The surface this binder covers, on the protein component of ribonuclease P, is a hydrophobic patch where a helix lies against a beta sheet. Phenylalanines and isoleucines form its floor, and lysines and arginines line its rim.

The target reads: MLSEIQKINKKKDFDEIFKKGKIFKGGFLILKIIKNNSGKSRFAFIVSQKVSKKAVIRNKIRRRLAQIIRLNLQNIKVGADIVLIALPGIEKENFLNIQKILNNLLAKAKIIF

Our starting design, a helical minibinder of 66 residues, reads: MKELREALGLSEETFQRLKKKAKDPGNEVLFAFLLYGFANEELDDVSDEEIERKFDEYLKWYKENQ

The binder's third helix lies across target Phe14, Phe18 and Ile46, and the loop after it reaches target Arg58 and Arg62. Every structure and outcome here is computed, a prediction of interface quality that no experiment has checked. Substitutions are always in the binder, and each mutant is compared with the parent sequence, meaning the best design so far.

We begin with L4V, E41K and Y58F. Leu4 rests on target Phe18 and Ile85, Glu41 forms a salt bridge with target Arg62, and Tyr58 lies against target Lys11. The combination is computed to be neutral, so we keep the parent sequence. Val4 has no lasting contact, Phe58 still meets Lys11, and Lys41 trades the salt bridge for a hydrogen bond to target Asn59. Gains and losses may cancel.

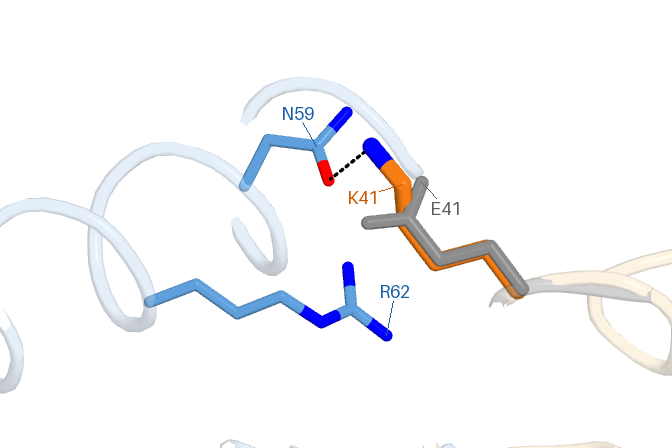
E41K beside target Asn59 and Arg62, with the old side chain gray, the new one orange and the target's residues blue. Dashes in these pictures mark polar contacts in a single prediction; the text follows the consensus of the predictions, so the two can differ.

Now take E41R alone, which replaces the same glutamate paired with target Arg62. It is computed to be favorable and becomes the parent sequence. Arg41 hydrogen-bonds to target Asn59 and lies against Arg62, while binder Glu28 picks up target Lys19. Arginines can stack despite their like charges, so the hydrogen bond and packing plausibly outweigh the repulsion. Lysine makes similar contacts, and its accompanying substitutions may have masked a benefit.

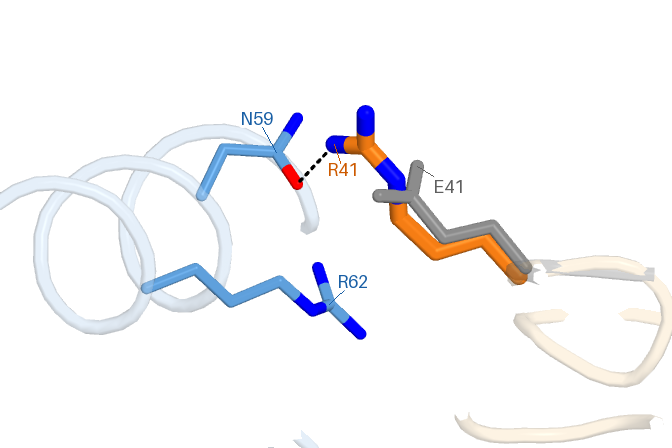
E41R with target Asn59 and Arg62.

The next mutant combines E28Y, Y58D and W61E. Glu28 touches target Phe18 and Lys19, and both aromatics, on the fourth helix, lean on target Lys11. This is computed to be strongly unfavorable. Tyr28 adds target Asp15 and Asp58 forms a salt bridge with Lys11, but Glu61 holds nothing and binder Leu35 leaves Phe18. A new charge pair seems a poor replacement for aromatic packing, though the three effects are entangled.

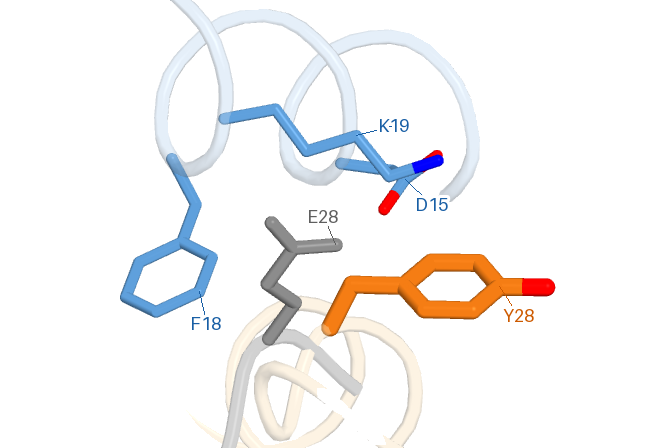
E28Y with target Asp15, Phe18 and Lys19.

N27W changes a loop residue that only grazes target Phe18. The computed effect is very unfavorable. The tryptophan finds no stable partner, while binder Glu3, Leu4 and Glu28 lose target Lys25, Phe18 and Lys19, respectively. Its bulk probably disturbs the surrounding packing.

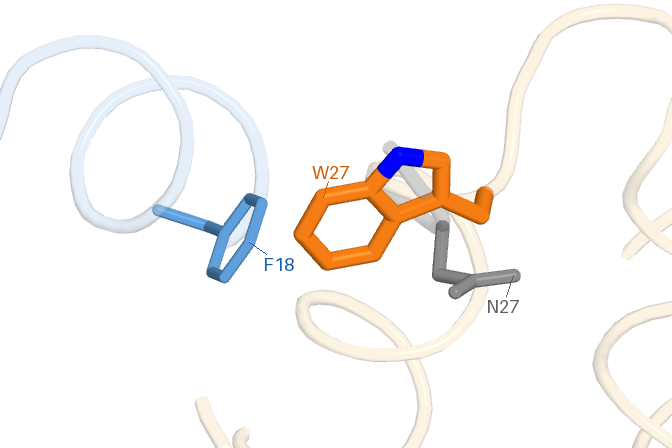
N27W near target Phe18.

Consider E28S, L35A and F55L. Glu28 sits against target Phe18 and Lys19, Leu35 covers target Phe14 and Phe18, and Phe55 has no regular target partner. Together they are computed to be favorable, and all three join the parent sequence. Ser28 keeps Lys19, Ala35 still touches both phenylalanines, binder Ala32 now reaches them too, and binder Leu4 gains target Ile30. Smaller side chains may let the third helix settle closer, although we cannot credit any one substitution.

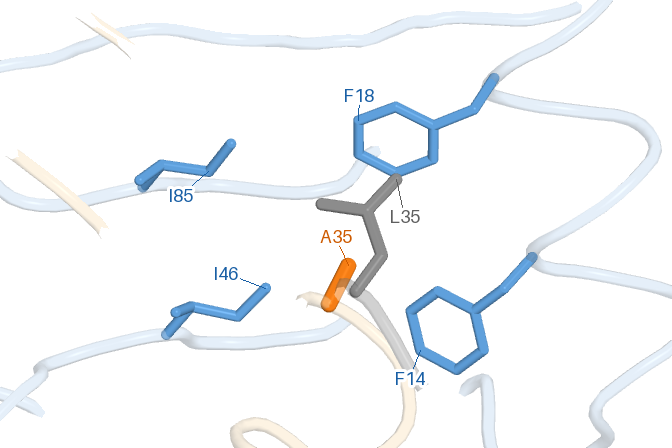
L35A among target Phe14, Phe18, Ile46 and Ile85.

With Y36M, we replace a tyrosine that spans target Asn9, Lys10, Lys11 and Phe14. The mutant is computed to be highly unfavorable. Methionine retains only Lys11 and Phe14, the binder shifts, and its Asn40 loses a hydrogen bond to the backbone of Asn9. The broad ring appears to hold this helix in place.

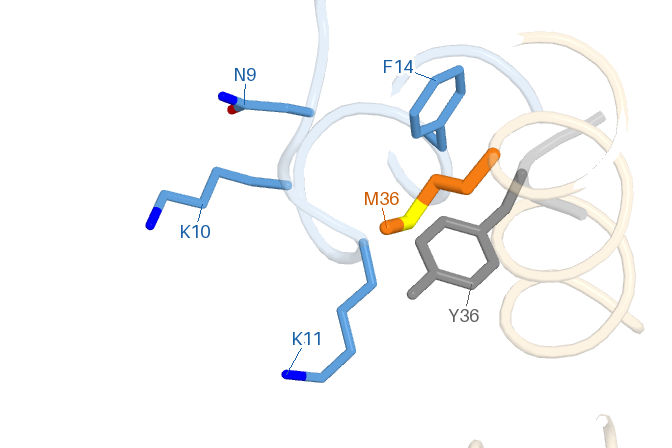
Y36M with target Asn9, Lys10, Lys11 and Phe14.

K2E, Q16E and P25Y alter residues with no sustained target contact. They are computed to make little difference and are not kept. None of the new side chains engages the target either, which likely explains the tolerance.

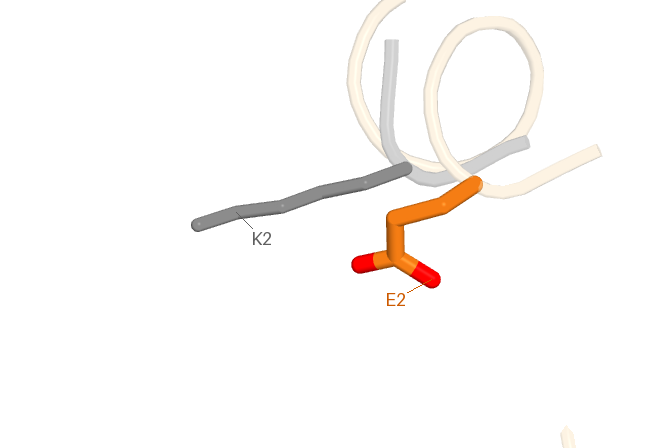
K2E, with no target residue near enough to draw.

Next come S28T, R41P and D45E. Ser28 touches target Lys19, Arg41 meets target Asn59 and Arg62, and Asp45 pairs with target Arg58. This set is computed to be strongly unfavorable. Thr28 adds target Phe18, but Pro41 loses both partners, and Glu45 exchanges the salt bridge for a hydrogen bond to the backbone of target Ala55. The loop's lost grip on the rim is a likely cause, perhaps compounded by proline's rigid backbone.

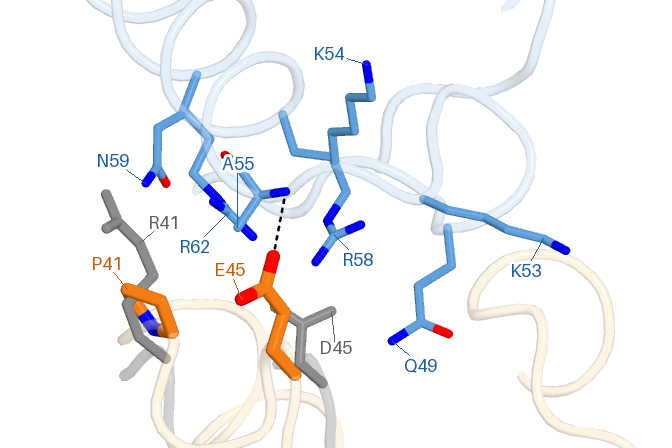
D45E and R41P amid target residues including Ala55, Arg58, Asn59 and Arg62.

R41W changes only the arginine that contacts target Asn59 and Arg62. It is computed to be unfavorable. Tryptophan lies against both residues but makes no hydrogen bond to Asn59. Since removing the like charge brings no net gain, that polar contact probably matters.

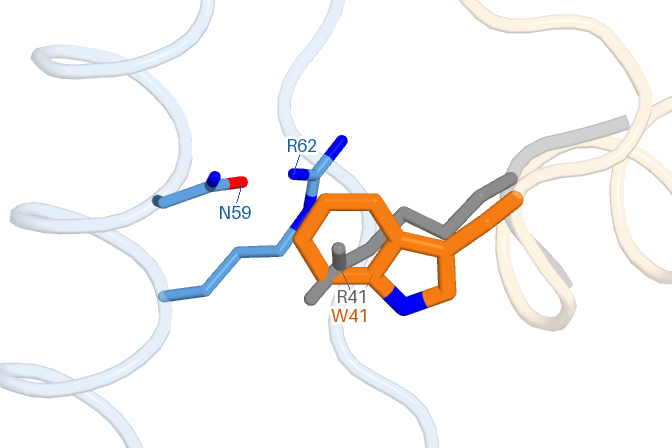
R41W with target Asn59 and Arg62.

In G9L, the old residue is a loop glycine that skims target Ser48 and Lys50. The computed outcome is neutral, and the parent sequence stands. Leu9 merely brushes Lys50, so it presumably buries little against the target.

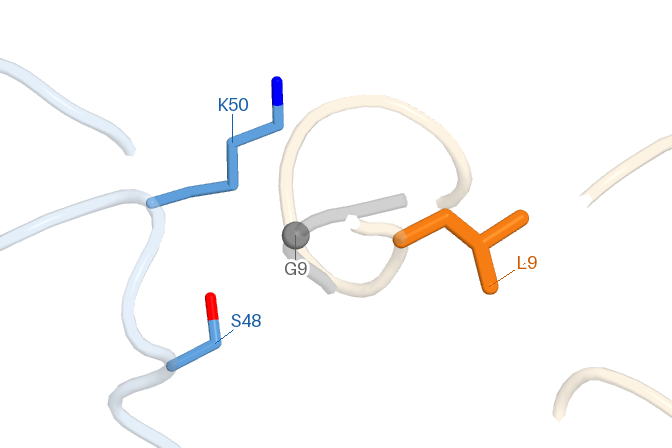
G9L near target Ser48 and Lys50.

Another mutant carries E3A, S28W and R41M. Glu3 forms a salt bridge with target Lys25, Ser28 meets target Lys19, and Arg41 engages target Asn59 and Arg62. The trio is computed to be very unfavorable. The binder can no longer be placed reliably, so there are no new contacts to read. Lost polar pairings and crowding at position 28 are both possible causes.

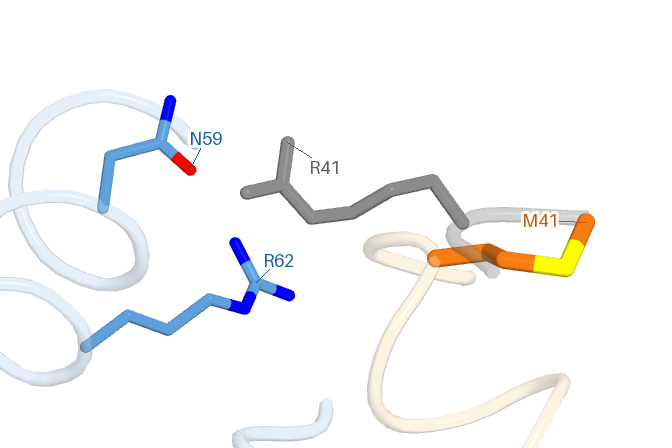
R41M, laid onto the parent sequence's pose, with target Asn59 and Arg62.

What about A32T, at an alanine facing target Phe14 and Phe18? It is computed to be sharply unfavorable. Threonine keeps Phe14 and gains a hydrogen bond to target Asp15, but gives up Phe18. Binder Tyr36 also leaves target Asn9, and binder Asn40 loses its hydrogen bond there. The branched side chain may wedge the helix away from the patch.

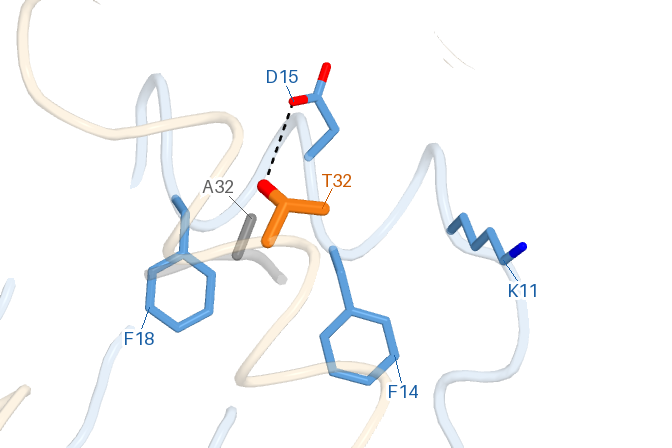
A32T with target Lys11, Phe14, Asp15 and Phe18.

We turn to L4S, G9A and Y36S. Leu4 rests on target Ile30, Gly9 hardly meets the target, and Tyr36 covers target Asn9 through Lys11, plus Phe14. The result is computed to be highly unfavorable, and no dependable binding arrangement emerges. Losing the tyrosine is a reasonable suspect given Y36M, but the other substitutions may contribute.

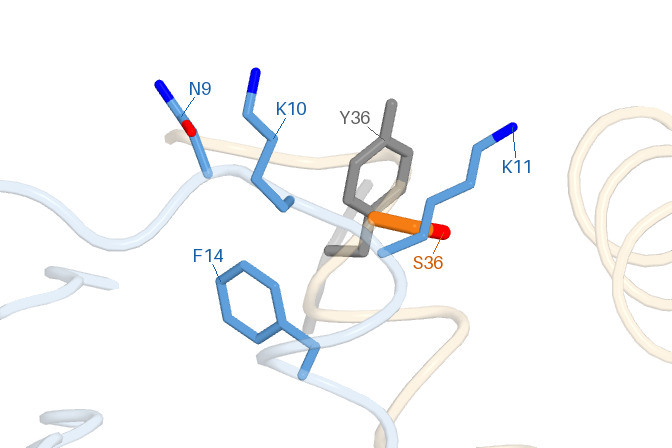
Y36S, superimposed on the parent sequence's pose, with target Asn9, Lys10, Lys11 and Phe14.

E6R, R41D and Q66Y come as a group. Glu6 and Gln66 just brush target Lys50 and Lys19, respectively, while Arg41 holds target Asn59 and Arg62. This mutant is computed to be strongly unfavorable. Arg6 and Tyr66 remain peripheral, and Asp41 misses Asn59 and scarcely reaches Arg62. Aspartate has the complementary charge but may simply be too short.

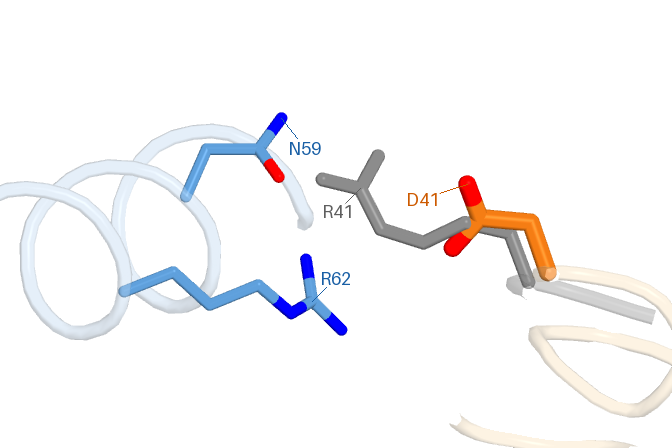
R41D with target Asn59 and Arg62.

Y58M replaces the tyrosine lying along target Lys11. It is computed to be unfavorable by a wide margin. Methionine still touches Lys11, so the contacts don't explain the result. Because phenylalanine appears here in a neutral mutant, a flat ring may be what counts.

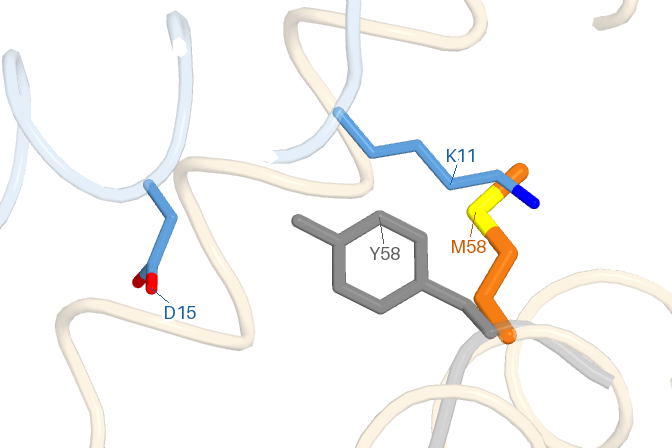
Y58M with target Lys11 and Asp15.

L8Q alters a first-helix leucine in only light contact with target Ile46, Ser48 and Ile85. The computed effect is very unfavorable, and the binder's placement becomes uncertain. The leucine may support the binder's own core at the edge of the interface, where a polar amide would be costly to bury.

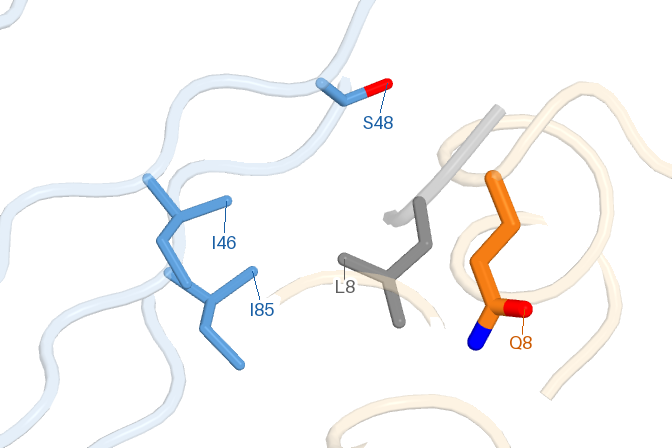
L8Q near target Ile46, Ser48 and Ile85.

D44E lengthens the loop acid paired with target Arg62. It is computed to be neutral and is not carried forward. Glu44 bridges both target Arg58 and Arg62, but binder Phe38 leaves target Ser48 and binder Asn40 loses its hydrogen bond to target Asn9. These changes plausibly offset each other.

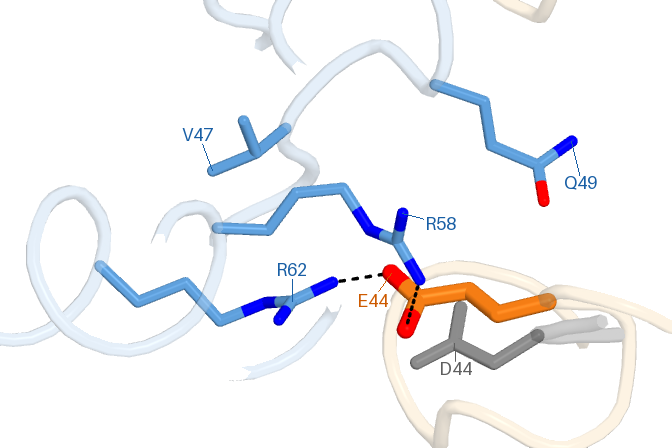
D44E with target Val47, Gln49, Arg58 and Arg62.

E6D shortens an acid that glances off target Lys50. The computed outcome is essentially unchanged, so the parent sequence stays. Asp6 is just as marginal a partner for Lys50, suggesting that little depends on this contact.

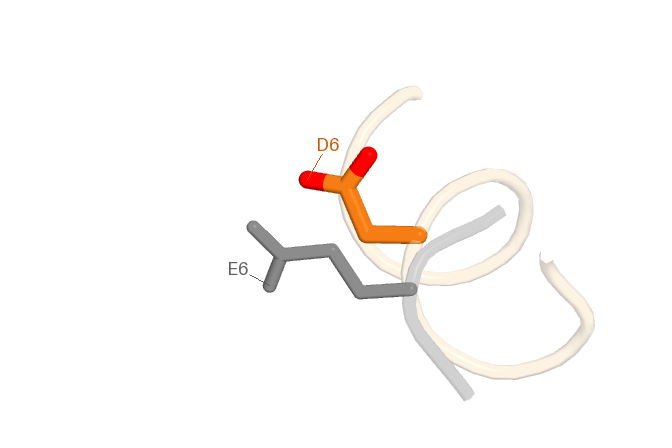
E6D, with no target residue within drawing range.

The best design overall therefore carries E28S, L35A, E41R and F55L. Its interface is confidently predicted and is computed to be far more favorable than the starting one.

Its sequence is: MKELREALGLSEETFQRLKKKAKDPGNSVLFAFLAYGFANRELDDVSDEEIERKLDEYLKWYKENQ

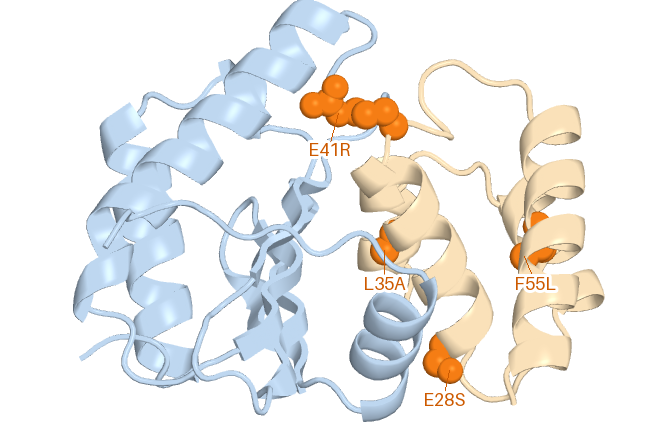
The whole final complex, with the target pale blue, the binder pale orange and the side chains that differ from the start as orange spheres.

So what does this target want from a binder? The predictions favor a helix lying close over target Phe14 and Phe18, with alanines at binder positions 32 and 35 and a small residue at 28, although the evidence for 28 and 35 comes from a combined mutant. Around that center they favor aromatic rings: binder Phe31 on target Phe18, Phe38 on target Ile46, Tyr36 across target Asn9 to Lys11 and Phe14, and Tyr58 and Trp61 along target Lys11. They also support keeping the binder's Leu4 and Leu8 beside the sheet.

At the rim, the predictions favor a long hydrogen-bond donor at binder position 41, with arginine reaching target Asn59, and acids at 44 and 45 for target Arg62 and Arg58. They argue against added bulk at binder positions 27 and 32, a polar residue at 8, and the loss of the ring at 36 or 58. They also caution against choosing by charge alone, since even on this positive surface, reach and fit appear to count for more than an extra salt bridge.